Researcher: Which surface of the target does this minibinder cover? The target is the HTH OST-type domain of zebrafish Tudor domain-containing protein 7A.

Target sequence: DVELVKKMLRAVLQSSKHGVAMARLQGDYRALTGEMIPFRKFGHDTLESFLRSIPGVVRLERSITGEVMCFAGV

Starting binder, 80 residues: MNSSVSPEFIESLRPLLEEVKKLVAEGKSDEEIAKVALPIIERLMKKFTDPPSQIVLAILKRNAGSPHKIINVLEVFVYN

In silico complex, binder last:
Amino acid sequence: DVELVKKMLRAVLQSSKHGVAMARLQGDYRALTGEMIPFRKFGHDTLESFLRSIPGVVRLERSITGEVMCFAGV
Amino acid sequence: MNSSVSPEFIESLRPLLEEVKKLVAEGKSDEEIAKVALPIIERLMKKFTDPPSQIVLAILKRNAGSPHKIINVLEVFVYN
């Protein structure tokens, strides 16, 4: 259920004012939900592809070092 | 597969949110808050047996020892 995953992502991101590195997002999501973000079930080959498909939930920024940071969207 | 929880379920979460926020404001410990929240969560698990509600309630139960995590999850559903 993608809508539930979106809501759990909102919960993870809303608690992190400074953003969450994408490399840490799965760990934070799993700590909250007990499961990994199931992006393949939603037709995506990578977590980044999935997150870019939901800009109302997640906003992505790439740092100078190449690290992708995730923020709560709109 | 069920894509969302019912409005009735969301309204049932509101008293839990208010109670946990109240206990945090009163300075109660994480353990004391969990002792109040867990029975409420378990009662809701008996009332709302649909899979989406069960998943949300299991997440709340998993995090019952962390009042701020409970509040974050509940606010996403109650306040959108």

Modeller: It covers a largely hydrophobic patch spanning two target helices, with L4, K7, M8, R10 and A11 on one and A31, L32 and T33 on the other. The binder meets it with helices 3 and 4. All structures and outcomes here are computed rather than measured, with each effect drawn from a comparison of predicted interfaces. Each variant is compared with the parent, the best design up to that point.

Researcher: What does S3A do in the binder's N-terminal loop?

Modeller: Predicted binding is essentially unchanged. Serine grazes target D1 and E3, while alanine rests against E3 to no clear benefit. The parent stays.

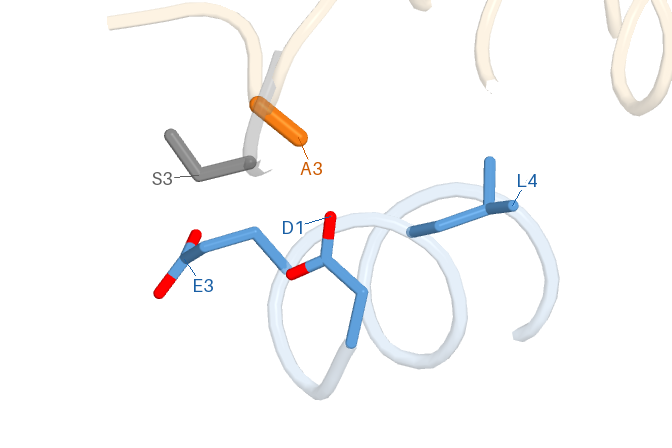
S3A near target D1, E3 and L4, with the old binder overlaid on the new pose, the old side chain gray, the new one orange and target residues blue. Each close-up shows one of several predicted models, with close polar atoms joined by dashes; some don't hold up in repeat predictions, and the text doesn't count them.

Researcher: And N72T, on helix 4?

Modeller: It performs like the parent in silico and is not kept. Asparagine only brushes target A11 and S15. Threonine sits against A11, but binder V76 loses contact with target R10.

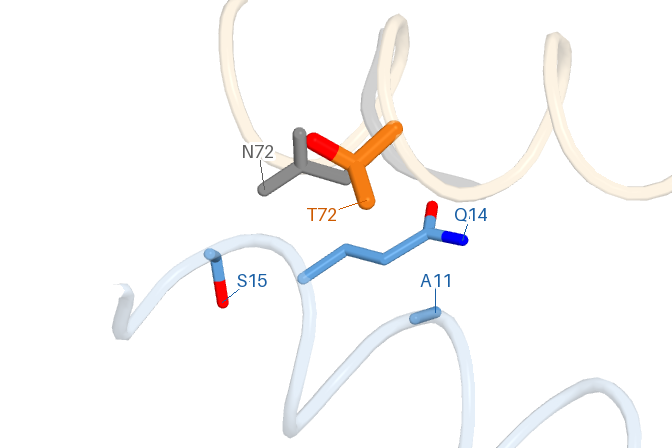
N72T beside target A11, Q14 and S15.

Researcher: What about R62E, on helix 3?

Modeller: It is predicted to weaken binding greatly. Arginine hydrogen-bonds to the backbone of target A31 and lies against T33 and G34, whereas glutamate makes no lasting contact. The end of a helix exposes backbone carbonyls, which probably suit a long, positive hydrogen-bond donor far better than a shorter acid. R62 stays.

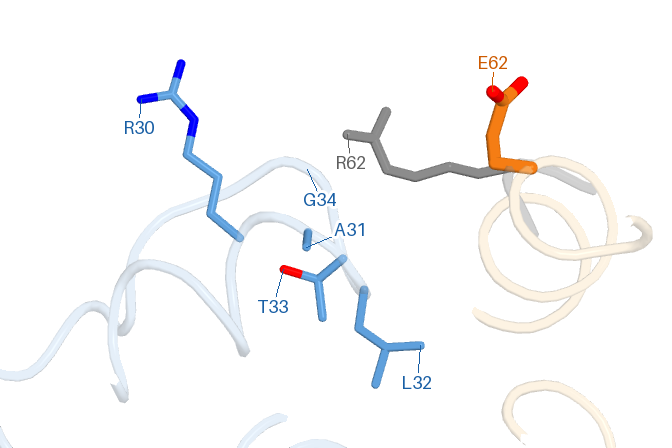
R62E with target residues R30 through G34.

Researcher: How does I59M fare on the same helix?

Modeller: This variant is predicted to bind more weakly, so it is dropped. Both side chains contact target M8, L32 and T33. With methionine, however, binder R62 loses its hydrogen bond to target A31, and binder F77 loses target M8. The longer side chain may disturb the surrounding fit, despite new contacts from binder S3 to target D1 and L4.

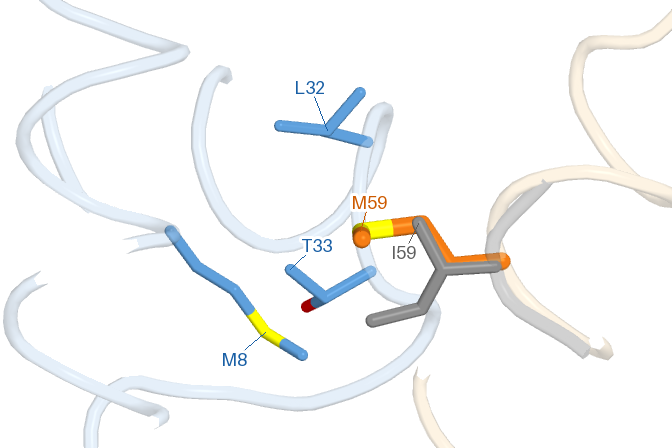
I59M among target M8, L32 and T33.

Researcher: What happens with V76A, on helix 4?

Modeller: It is expected neither to help nor to hurt, and valine stays. Valine lies across target K7, R10 and A11. Alanine keeps only K7, adding a hydrogen bond to it through its own backbone. That bond and gains elsewhere, including binder V73 reaching target M8, may offset the lost packing.

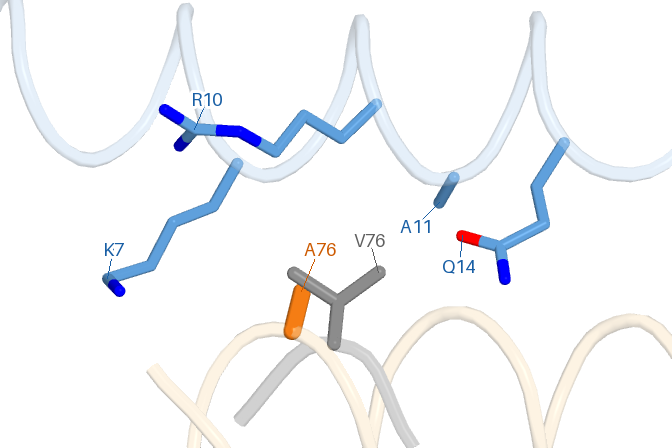
V76A facing target K7, R10, A11 and Q14.

Researcher: And N2R, in the N-terminal loop?

Modeller: The modelled complex is about as stable as before, so the parent stands. Asparagine has no persistent target contact, and arginine merely skims target E3, despite their opposite charges.

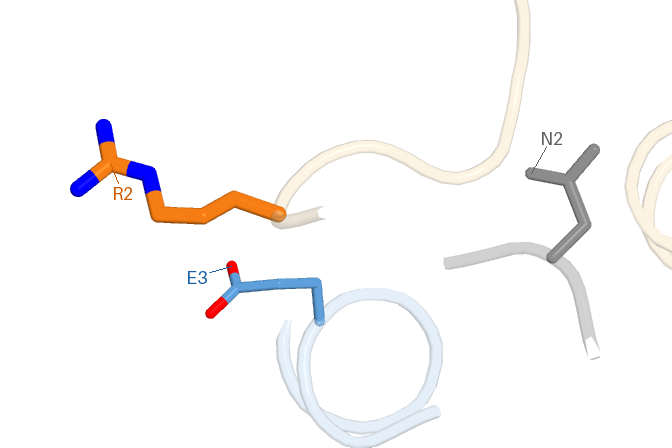
N2R near target E3, with the old binder superimposed on the new pose.

Researcher: What does V73L do on helix 4?

Modeller: It is predicted to destabilize the complex and is not kept. Valine contacts target L32, while leucine also reaches M8 and A11. The contacts alone do not explain the decline, though the extra bulk may fit awkwardly between the helices.

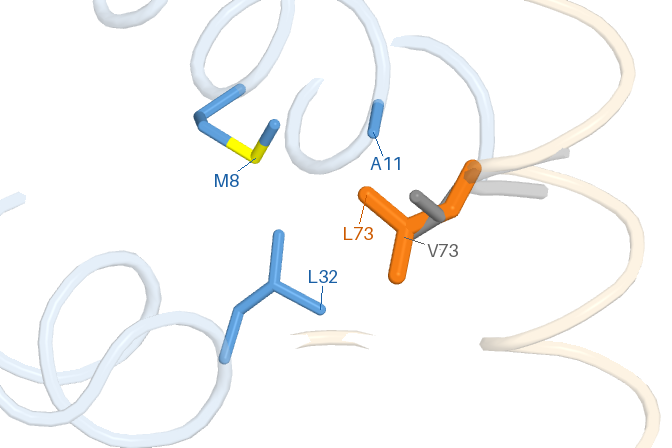
V73L against target M8, A11 and L32.

Researcher: How about N72W?

Modeller: It matches the parent in silico and is set aside. Tryptophan leans on target S15, which asparagine hardly reaches, and the binder's N-terminal loop picks up target K7. Neither brings a clear advantage.

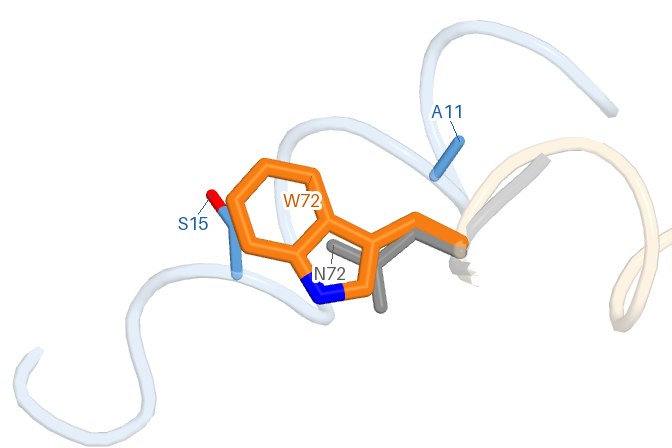
N72W beside target A11 and S15.

Researcher: And N72I?

Modeller: Predicted binding holds level, leaving the parent in place. Isoleucine nestles against target A11, Q14 and S15, covering more than asparagine does, but binder V76 loses target R10, as it does with threonine here.

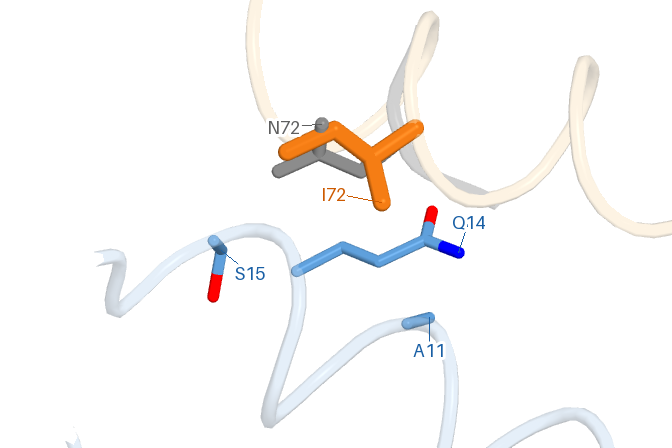
N72I alongside target A11, Q14 and S15.

Researcher: What about N72A?

Modeller: It slightly outperforms the parent in silico and takes its place. Alanine makes only glancing contact with target A11, Q14 and S15, so added packing does not explain the gain. Its preference for helices may contribute, together with a size that leaves neighbouring contacts undisturbed.

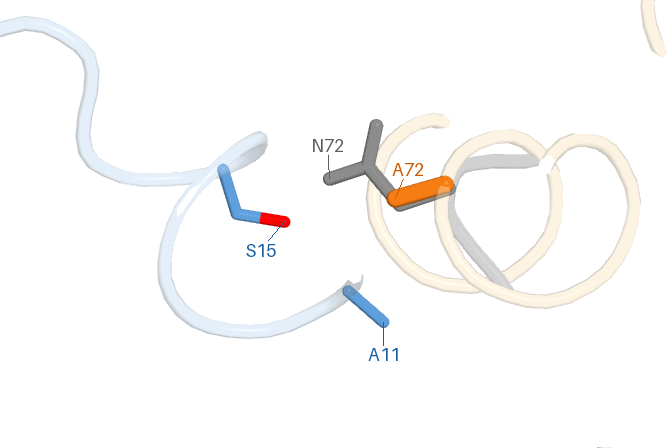
N72A next to target A11 and S15.

Researcher: With A72 in the binder, what does V76A do?

Modeller: It has no appreciable effect on predicted binding, so valine remains. Alanine again gives up target R10 and A11 while its backbone bonds to K7. Elsewhere, binder K69 gains target L32 and binder V73 gains target M8, which may compensate.

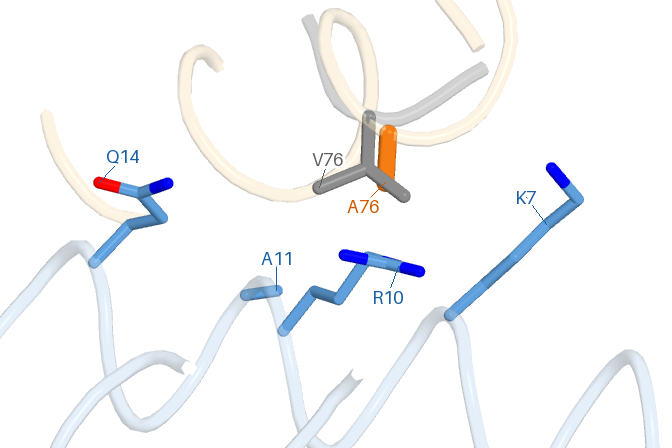
V76A with target K7, R10, A11 and Q14.

Researcher: How does I59V compare?

Modeller: It is predicted to strengthen binding, and it joins N72A in the parent. Valine keeps isoleucine's contacts with target M8, L32 and T33, and binder K69 now meets L32 too. Valine is branched like isoleucine but one carbon smaller. Given the methionine result, a compact side chain seems to let the surfaces settle together better.

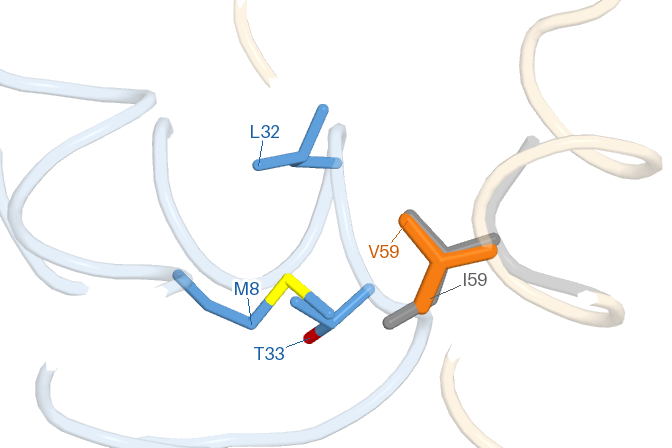
I59V among target M8, L32 and T33.

Researcher: What about P15K, on helix 1?

Modeller: The variant ties with the parent in silico and is not carried forward. Neither proline nor lysine holds a target contact. The binder's N-terminal loop gains contacts with target D1 and L4, while binder K69 loses target L32.

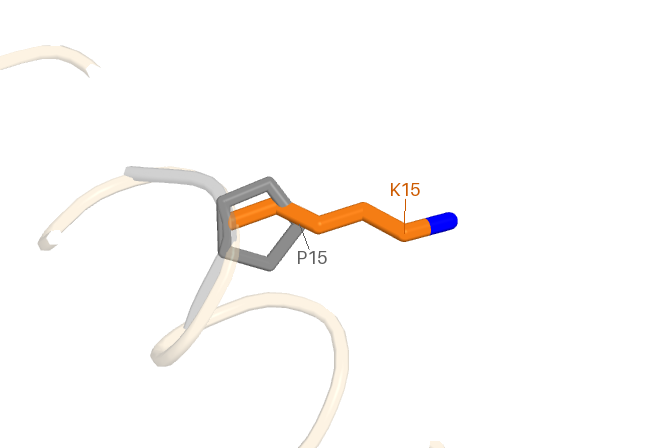
P15K, with no target residue close enough to draw.

Researcher: And M1S, at the binder's N-terminus?

Modeller: This variant is predicted to bind more tightly and becomes the parent. Methionine has no stable contact, and serine only grazes target E3, so the contacts leave the gain unexplained.

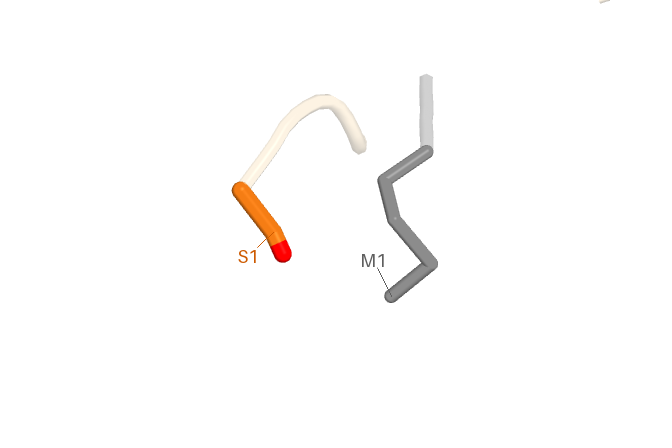
M1S, with the old binder overlaid on the new pose and no target residue near enough to show.

Researcher: What does I70V do on helix 4?

Modeller: It is expected to make little difference, and isoleucine stays. Neither side chain engages the target consistently. Contacts shuffle in the N-terminal loop, where binder S1 gains a hydrogen bond to target K7 and binder S4 loses target L4, among other changes.

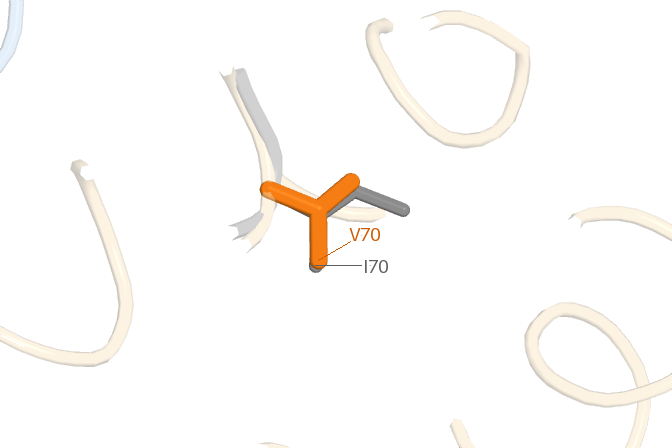
I70V, with no target residue within drawing range.

Researcher: How does V76Y fare?

Modeller: It underperforms the parent by a wide margin in silico and is dropped. Valine sits against target K7, R10 and A11, but the tyrosine variant cannot be placed reliably on the target, so its contacts are unknown. Since alanine is tolerated, a plausible inference is that the ring is too large for this spot.

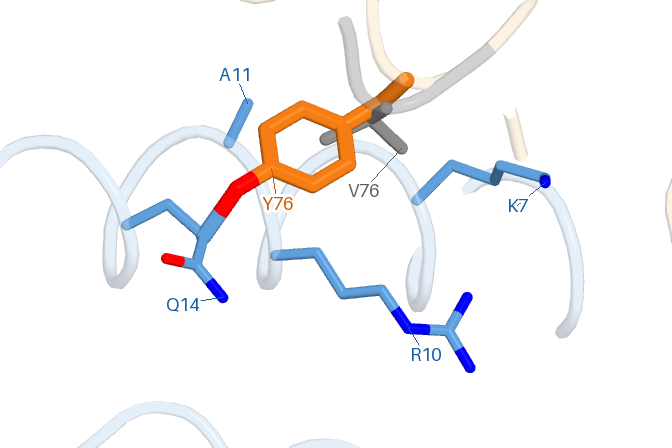
V76Y with target K7, R10, A11 and Q14.

Researcher: And V76A on the current parent?

Modeller: Predicted binding is again about the same, and valine is retained. Alanine keeps target K7 and bonds to it through the binder backbone, but leaves R10 and A11. Binder S1 also bonds to target K7, while binder S4 and R62 lose their packing with target L4 and G34, respectively.

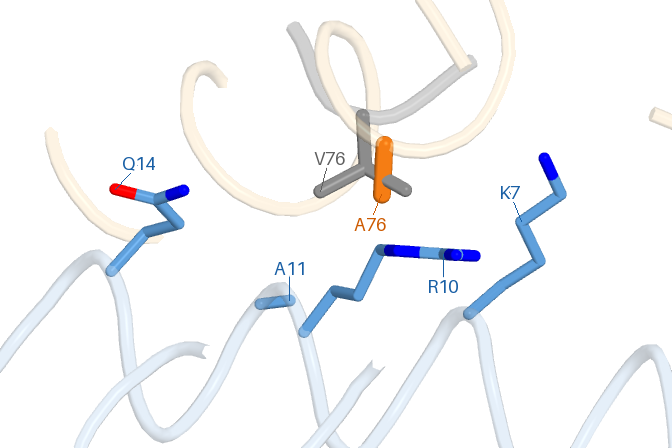
V76A opposite target K7, R10, A11 and Q14.

Researcher: What about P52M, on helix 3?

Modeller: It comes out even in silico, so proline stays. Proline scarcely reaches target L4, whereas methionine lies against both D1 and L4. That may be cancelled by binder S4 losing target L4 and binder R62 losing target G34.

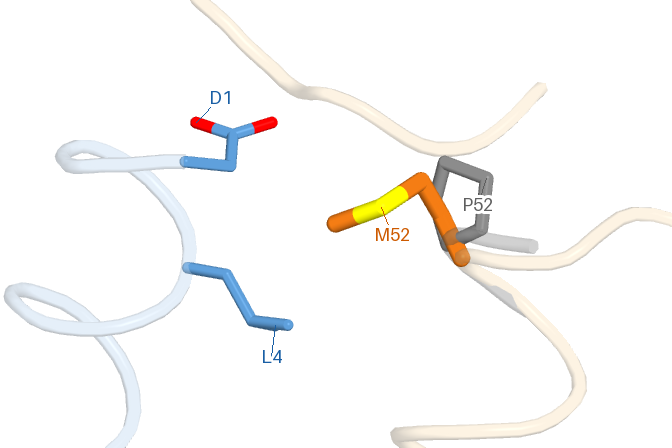
P52M near target D1 and L4.

Researcher: Which design ranks best overall?

Modeller: The one carrying M1S, I59V and N72A. It far outperforms the starting binder in silico, and its interface is predicted with confidence.

Final binder: SNSSVSPEFIESLRPLLEEVKKLVAEGKSDEEIAKVALPIIERLMKKFTDPPSQIVLAVLKRNAGSPHKIIAVLEVFVYN

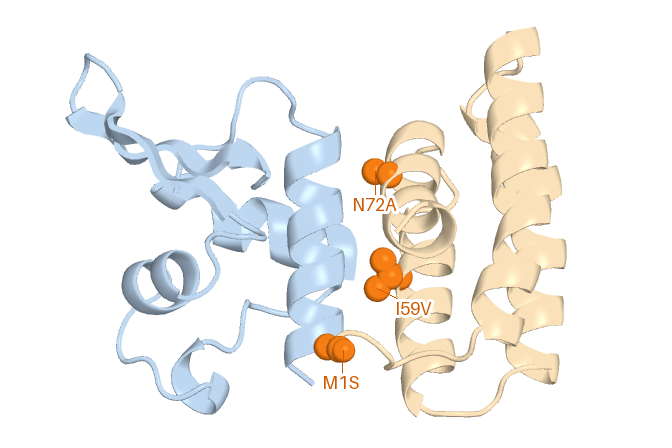
The whole final complex, with the target pale blue, the binder pale orange and side chains that differ from the start as orange spheres.

Researcher: So what does this target want from a binder?

Modeller: The predictions favor a compact hydrophobic centre with hydrogen-bond donors at its edge. Binder V59 and V73 cover the area around target L32, joined by K69. Binder I55 and F77 meet target L4, with F77 extending to target K7 and M8, and binder V76 spans target K7, R10 and A11. Binder R62 and N63 bond to the backbone of target A31 and L32, respectively. No variant changes binder I55, N63, K69 or F77, so their roles rest on modelled contacts alone.

On the binder, the predictions favor arginine at 62, valine at 59 and 73, and valine or alanine at 76. They mildly prefer alanine at 72, and they prefer serine to methionine at 1 for unclear reasons. They disfavor glutamate at 62 and longer or bulkier side chains at 59, 73 and 76. Extra packing at the rim, from 52 or 72, brings no predicted benefit.